Antibody Fv mutants against a Capnocytophaga plasmid stabilisation system protein

The binder covered a mostly helical surface of the plasmid stabilisation system protein from Capnocytophaga. Acidic and aromatic side chains lined this surface, with an arginine and a lysine nearby. All effects on binding described here, like the structures, were computed rather than measured.

Target sequence: MKVKWTQEAERNYNDTLDYWDERNGSFSYSDKITKALIDLEKEISIDPYALSYYNKDLNIYRRTILKGKFLVYYKVDKEKNIIEIRHFRSSKQKPLF

Starting design: VH: QVQLVQSGAEVKKPGSSVKVSCKASGGTFSDLNISWVRQAPGQGLEYLGWINADEGKVKYNEKFKGRVTITADKSTSTAYMELSSLRSEDTAVYYCARGGDFLDPEPRGLAYWGQGTMVTVSS VL: DVVMTQSPLSLPVTLGQPASISCRSSQSVLYGEGRNKLYWFQQRPGQSPRRLIYKASNRVSGVPDRFSGSGSGTDFTLKISRVEAEDVGVYYCMQTLQIPYTFGQGTKLEIK

The predicted pose of the binder on its target:
């Protein structure tokens, strides 16, 4: 399945990377986040349901990366063969669920 | 919401030291770096370095190596910048600044600035 | 150090007319895809700097929509579509790609 991002999710992801770049004075942690996210995109593109939590009221799936430090929320459109990442959040933020 | 309040103006002699304080309120002190920037009269902005109060990590502009010391007191949410071996060229307004909190919608760069501390070095 | 070069250094503008300020870096300040480590600040006379634009093109909330940033890599521009009296001051670009963070020399905007 093809994975795509909403503009909001992409901004939140990039802002998160920039936060850690500035906080650490290095790119090593933001690169670690990016690598984990690329790996997650591969996994959900093959099987979007495995290892996910589902909220039927919102019709949205959740996965985590880096031992729960970041949450990735996505919708699955089987008819269009698309997974849309709608939210990217830190565990420091209020989760959708 | 975030406020940075600096200590008052100082007049110093060449060869002495100055220590400027920056008290942070209205945000999470340990989430972001406190940066120090100076501005000589009629001149541009010059970066000195930063500290992360949670980890105690400090990064300096190598131009000031050996003369600048940046510290923080987490219990009072206060950062300090000390400049030693003062010269007339160190006469400037010294600012502290920080980025927004992680939860701020626009958290990047030097989002919040202190009011500035005038340090005058004269014989 | 990354050298940031602004032009012009002095910018007299007629009220209501557009203004454009250029900022060039000695090396690319783009990290990864689309992450330009470039910021714009305004300093009004007697005041602390104020952030206008973050990450090259994102206008800070509360900054008038007549301000816009553009560019990527090494060449960046701050534009004011119609200059107002309150826009008088000095404008700085800043990079955060690497320590030390560095500023351009500043552009003094004046009403002529």

Numbering is sequential along each chain. Binder residues are labelled heavy or light, and all others belong to the target.

Mutant 1. The form with heavy Trp50→Thr and heavy Gly109→Lys was predicted to perform worse than the starting design. Heavy Trp50 in CDR-H2 had rested against target Asn24, and the backbone of heavy Gly109 in CDR-H3 had hydrogen-bonded to target Glu22. No reliable pose emerged, so lost packing and crowding were only possible explanations.

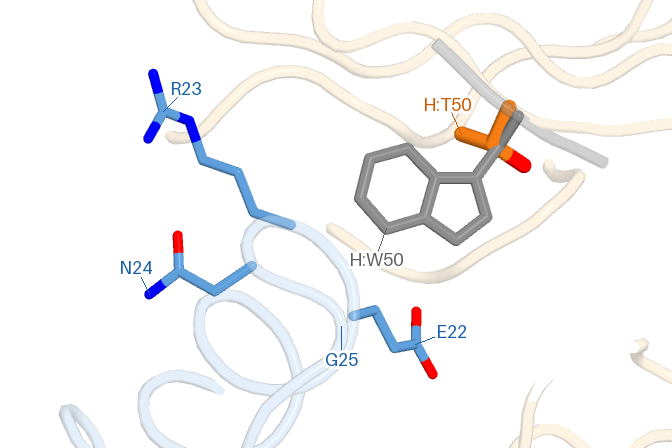
Heavy Trp50→Thr is shown near target Arg23 and Asn24, with the old side chain gray, the new one orange and target residues blue. These views use one predicted model apiece and draw its polar contacts as dashes; some don't hold up in repeat predictions, and the text doesn't count them.

Mutant 2. With heavy Asn52→Glu and light Arg35→His, the binder was expected to bind far less avidly than the start. Heavy Asn52 had only grazed target Arg23, whereas light Arg35 in CDR-L1 had formed salt bridges with target Asp18 and Asp21. The new contacts were uncertain, but a shorter, mostly neutral histidine would probably replace those bridges poorly.

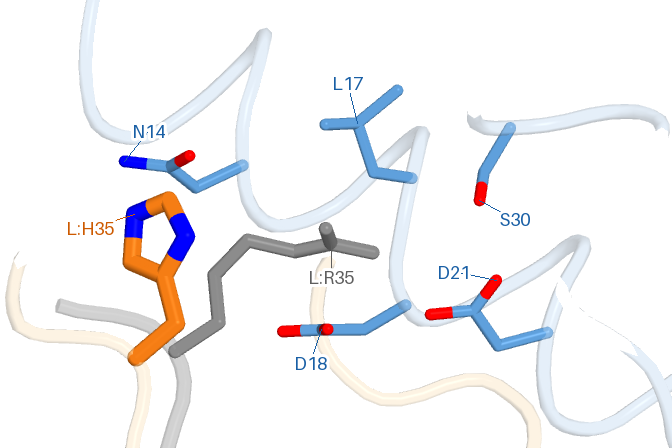
Light Arg35→His is overlaid on the earlier pose beside target Leu17, Asp18 and Asp21.

Mutant 3. Heavy Arg108→Lys and light Arg35→Tyr were modelled together and appeared to impair binding severely relative to the start. Heavy Arg108 in CDR-H3 had hydrogen-bonded to the target Asp15 backbone and lain along Asp18, Tyr19 and Glu22. The mutant could not be placed reliably. Lysine kept the charge without arginine's flat tip, while tyrosine removed a charge facing the acidic helix.

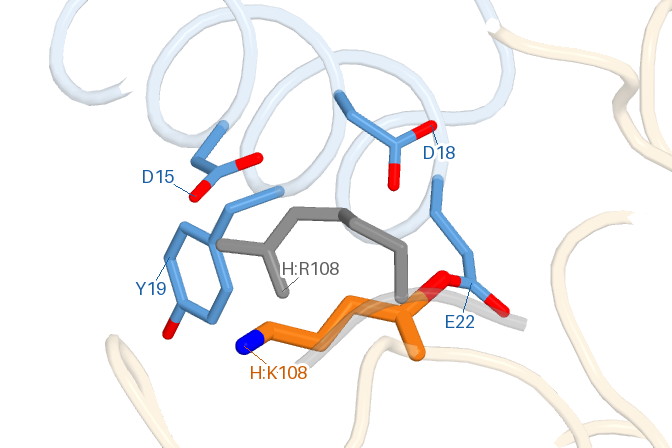
Heavy Arg108→Lys is shown with target Asp15, Asp18, Tyr19 and Glu22.

Mutant 4. Carrying heavy Ser30→Arg, heavy Arg108→Lys and light Tyr31→Trp, the binder was predicted to fall well short of the start. Heavy Ser30 in CDR-H1 had made no stable contact, while light Tyr31 in CDR-L1 had touched target Phe27 and hydrogen-bonded to target Asp31. Without a dependable pose, the cause remained open.

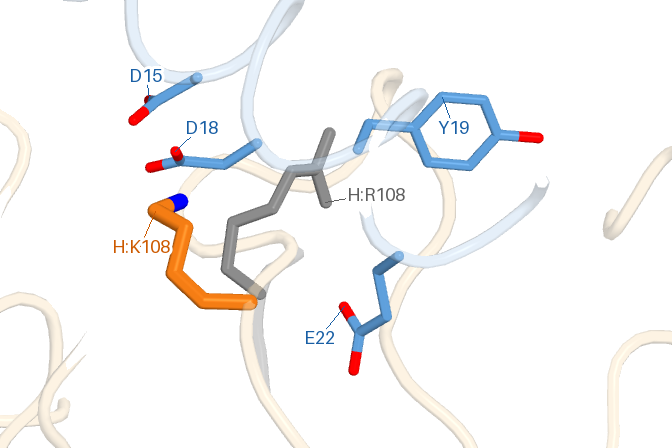
Heavy Arg108→Lys appears beside target Asp18, Tyr19 and Glu22.

Mutant 5. For heavy Glu55→Leu, heavy Phe102→Tyr and light Tyr31→Arg, predicted affinity improved over the start. Heavy Leu55 in CDR-H2 traded a salt bridge with target Arg23 for packing against Arg23 and Asn24. Heavy Tyr102 in CDR-H3 kept the ring's contacts and added a hydrogen bond to target Thr16. Light Arg31 stayed against target Phe27 and formed a salt bridge with target Asp31, plausibly suiting both neighbours. All three were carried forward as the best design so far.

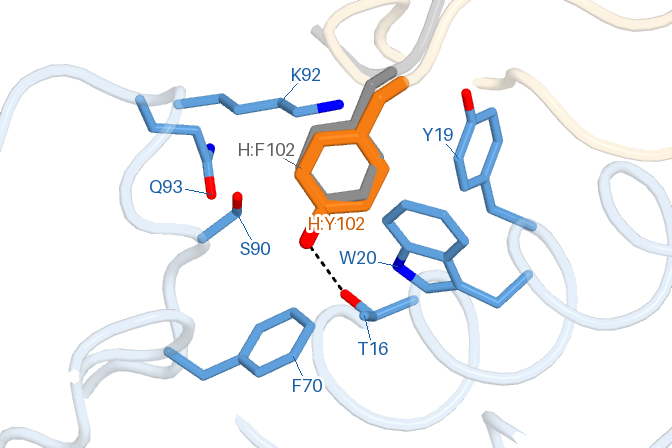
Heavy Phe102→Tyr is shown among target Thr16, Tyr19, Ser90 and Gln93.

Mutant 6. For heavy Tyr102→Pro, heavy Leu103→Asp and light Arg31→Tyr, computed binding decreased from mutant 5. Heavy Pro102 still touched target Tyr19 and made a backbone hydrogen bond to Gln93, but lost Thr16 and Ser90. Heavy Asp103 remained against target Gln93, and light Tyr31 returned from a salt bridge to a hydrogen bond. Reduced packing and charge pairing may both have contributed.

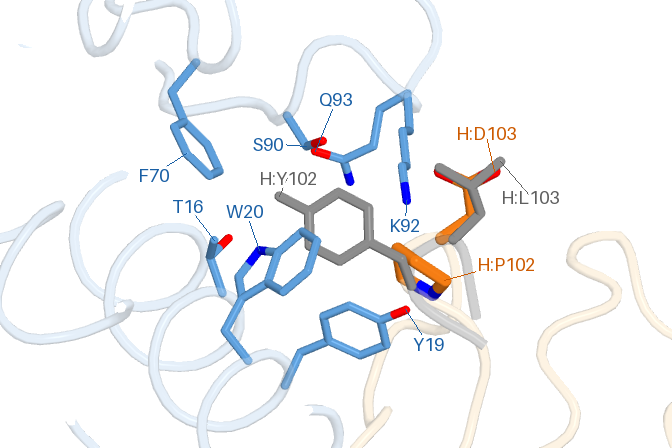
Heavy Tyr102→Pro and Leu103→Asp are shown with target Thr16, Tyr19 and Gln93.

Mutant 7. The form with heavy Gly100→Ser and light Arg35→Lys was predicted to perform far worse than mutant 5. Heavy Gly100 in CDR-H3 had just brushed target Tyr19, while light Arg35 had supplemented its salt bridges by lying against target Asn14, Leu17 and Asp18. The pose was unresolved. Charge alone may have been insufficient, or serine may have distorted the heavy loop.

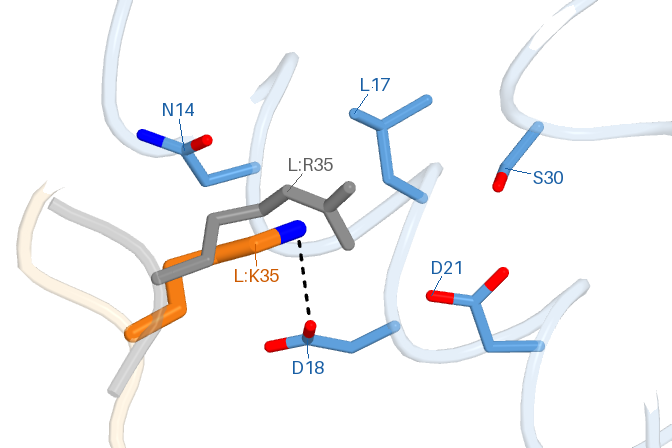
Light Arg35→Lys is shown with target Asn14, Leu17, Asp18 and Asp21.

Mutant 8. With heavy Tyr102→Phe and heavy Arg108→Tyr, the binder was expected to bind more avidly than mutant 5 and became the best design so far. Heavy Phe102 lost target Thr16 but gained Lys92 packing and a backbone hydrogen bond to Tyr19. Heavy Tyr108 left target Glu22 and hydrogen-bonded to the Asp15 backbone. Heavy Pro107 also settled against target Tyr19, suggesting a better fit of the whole loop.

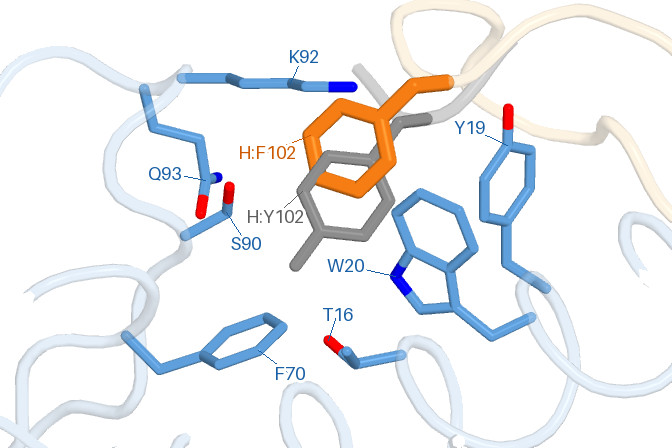
Heavy Tyr102→Phe appears among target Thr16, Tyr19, Ser90 and Lys92.

Mutant 9. Heavy Asp31→Glu, Leu55→Ser and Gly109→Ser were modelled together and appeared to weaken binding greatly relative to mutant 8. Heavy Glu31 in CDR-H1 moved its salt bridge from target Arg23 to Lys92, and heavy Ser55 lost the packing against target Asn24. An added hydrogen bond from heavy Ser109 to target Glu22 apparently did not compensate.

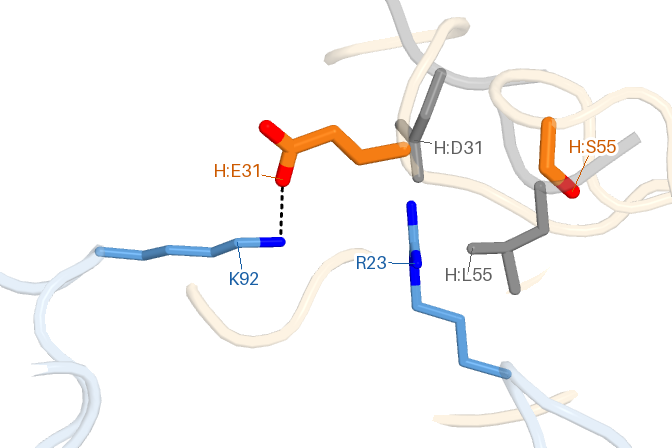
Heavy Asp31→Glu and Leu55→Ser are shown with target Arg23 and Lys92, the old binder overlaid on the new pose.

Mutant 10. Carrying light Arg31→Tyr and light Lys37→Met, the binder was predicted to trail mutant 8 by a wide margin. In CDR-L1, light Arg31 had paired with target Asp31, and light Lys37 with target Asp18 and Asp21. No trustworthy pose was obtained, but removing positive charges opposite these acids was a likely cause.

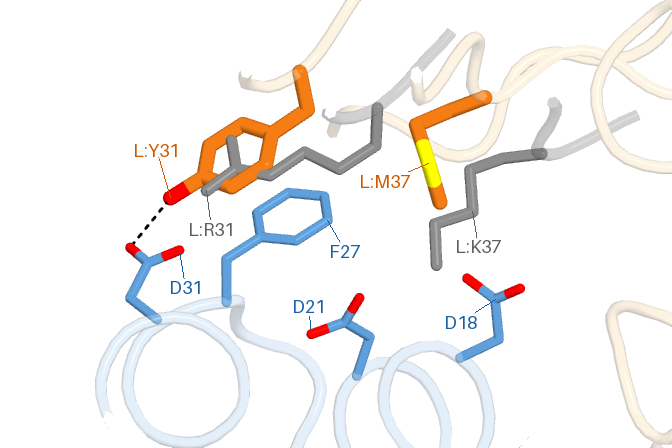
Light Arg31→Tyr and Lys37→Met are shown with target Asp18, Asp21, Phe27 and Asp31.

Mutant 11. For heavy Phe102→Glu, heavy Tyr108→Arg and light Gly34→Asp, predicted affinity declined from mutant 8. Heavy Glu102 gained a salt bridge to target Lys92, and heavy Arg108 regained target Glu22. Light Asp34 in CDR-L1 hydrogen-bonded to target Asn14, where glycine had made no lasting contact, but sat near target Glu10. That repulsion, or the missing rings, may have outweighed the gains.

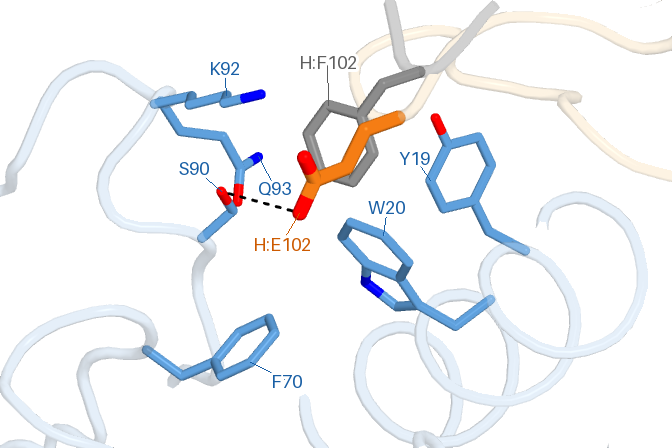
Heavy Phe102→Glu is shown with target Tyr19, Trp20, Ser90 and Lys92.

Mutant 12. For heavy Gly100→Tyr, light Tyr39→His and light Leu97→Lys, computed binding fell sharply from mutant 8. Heavy Tyr100 still only skimmed target Tyr19, and light His39 in CDR-L1 lost the hydrogen bond to target Glu22. Light Lys97 in CDR-L3 stayed against target Phe27. Heavy Phe102 and Pro107 lost contacts with target Tyr19, perhaps because the added bulk displaced their loop.

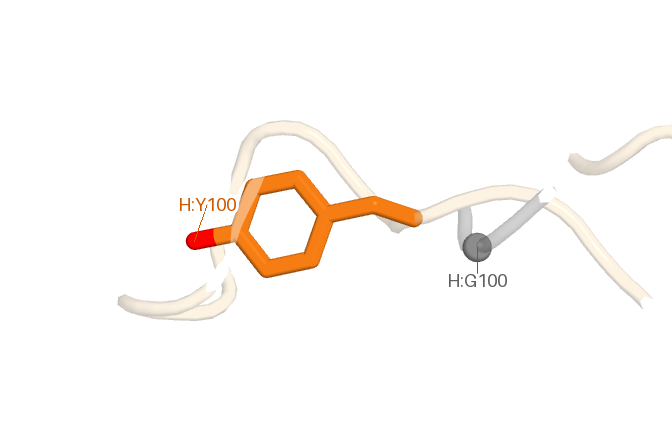
Heavy Gly100→Tyr is shown with no target residue near enough to draw.

Mutant 13. The form with heavy Asp54→Lys, heavy Pro107→Glu and light Arg31→Lys was predicted to perform far worse than mutant 8. Heavy Lys54 in CDR-H2 replaced a salt bridge to target Arg23 with a like charge, a plausible penalty. Heavy Glu107 lost contact with target Tyr19, while light Lys31 preserved the arginine's partners.

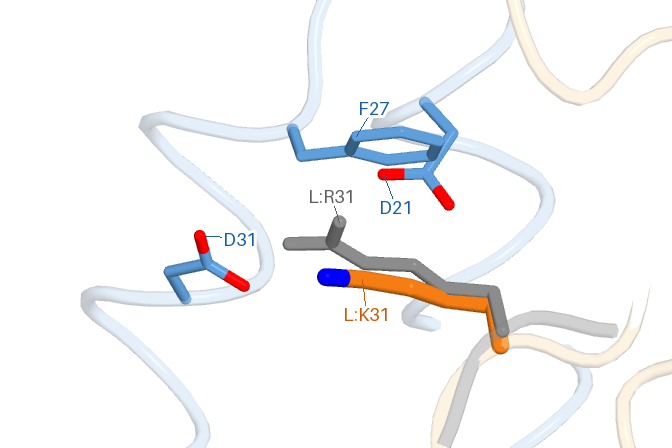
Light Arg31→Lys appears beside target Asp21, Phe27 and Asp31.

Mutant 14. With heavy Lys57→Tyr, heavy Gly100→Val and light Lys37→Asn, the binder was expected to bind much less avidly than mutant 8. Heavy Lys57 in CDR-H2 had hydrogen-bonded to the target Asn24 backbone. The new arrangement was uncertain, but neutral light Asn37 could not form salt bridges with target Asp18 and Asp21, and valine may have strained CDR-H3.

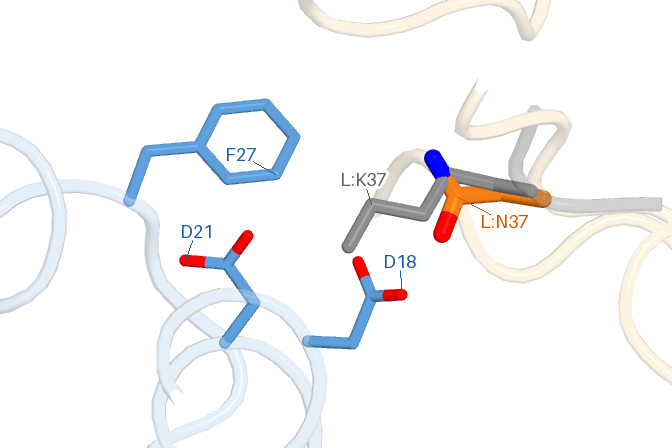
Light Lys37→Asn is shown with target Asp18, Asp21 and Phe27.

Mutant 15. Heavy Trp50→Tyr, Lys57→Asn and Phe102→Glu were modelled together and appeared to impair binding relative to mutant 8. Heavy Tyr50 exchanged packing against target Asn24 and Gly25 for a hydrogen bond to the Arg23 backbone, while heavy Asn57 kept the bond to target Asn24. Heavy Glu102 again paired with target Lys92 but packed only against Tyr19. Polar contacts seemed a poor substitute for broad aromatic packing.

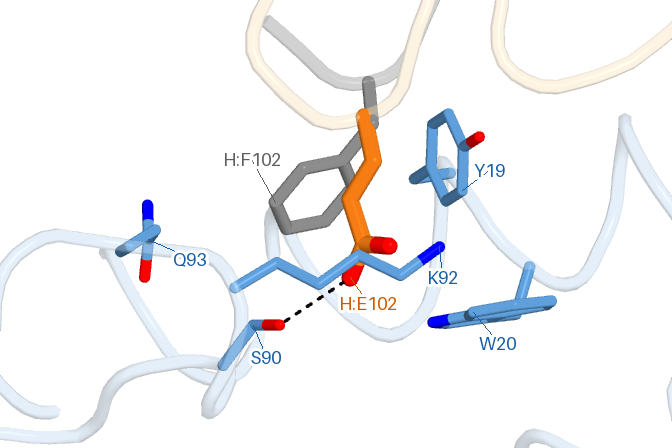
Heavy Phe102→Glu appears with target Tyr19, Ser90, Lys92 and Gln93.

Mutant 16. Carrying heavy Pro107→Gly, heavy Tyr108→Arg and light Gly34→Asn, the binder was predicted to outbind mutant 8, and all three were kept. Heavy Gly107 gave up target Tyr19, and heavy Arg108 lay along target Asp18, Tyr19 and Glu22. Light Asn34 hydrogen-bonded to target Glu10 and Asn14. Its neutral amide may have suited this site better than the aspartate of mutant 11, though its effect was not isolated.

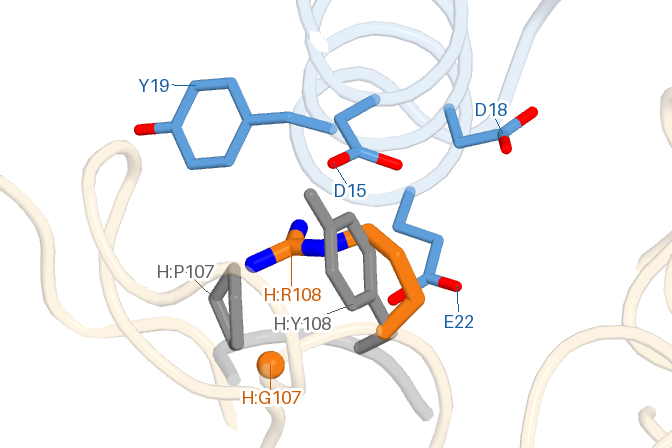
Heavy Tyr108→Arg and Pro107→Gly are shown with target Asp15, Asp18, Tyr19 and Glu22.

Mutant 16 was the best design overall, with a confidently modelled interface and far better predicted binding than the start. Its net mutations were heavy Glu55→Leu, heavy Pro107→Gly, light Tyr31→Arg and light Gly34→Asn.

Final design: VH: QVQLVQSGAEVKKPGSSVKVSCKASGGTFSDLNISWVRQAPGQGLEYLGWINADLGKVKYNEKFKGRVTITADKSTSTAYMELSSLRSEDTAVYYCARGGDFLDPEGRGLAYWGQGTMVTVSS VL: DVVMTQSPLSLPVTLGQPASISCRSSQSVLRGENRNKLYWFQQRPGQSPRRLIYKASNRVSGVPDRFSGSGSGTDFTLKISRVEAEDVGVYYCMQTLQIPYTFGQGTKLEIK

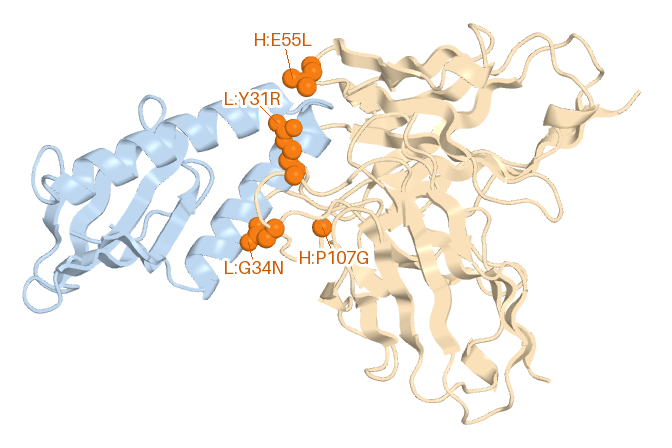
The final complex is shown with the target pale blue, the binder pale orange and side chains that differ from the start as orange spheres.

Because mutations always came in groups, preferences at single positions remained inferences. The predictions favored positive light-chain residues facing the target's acids: light Arg35 and Lys37 at target Asp18 and Asp21, light Arg31 at target Asp31, and the unvaried light Lys55 at target Asp15 and Asp18. Neutral hydrogen-bonding groups, light Asn34 and Tyr39, suited target Glu10 and Glu22.

On the heavy chain, they favored an aromatic residue at 102 and arginine or tyrosine at 108 around target Tyr19. Heavy Trp50 and Leu55 supplied packing at target Asn24, and heavy Asp31 and Asp54 supplied negative charge near target Arg23. The predictions argued against replacing light Arg35 or Lys37, enlarging heavy Gly100 or Gly109, removing the ring at heavy 102, or placing like charges beside target Glu10 or Arg23.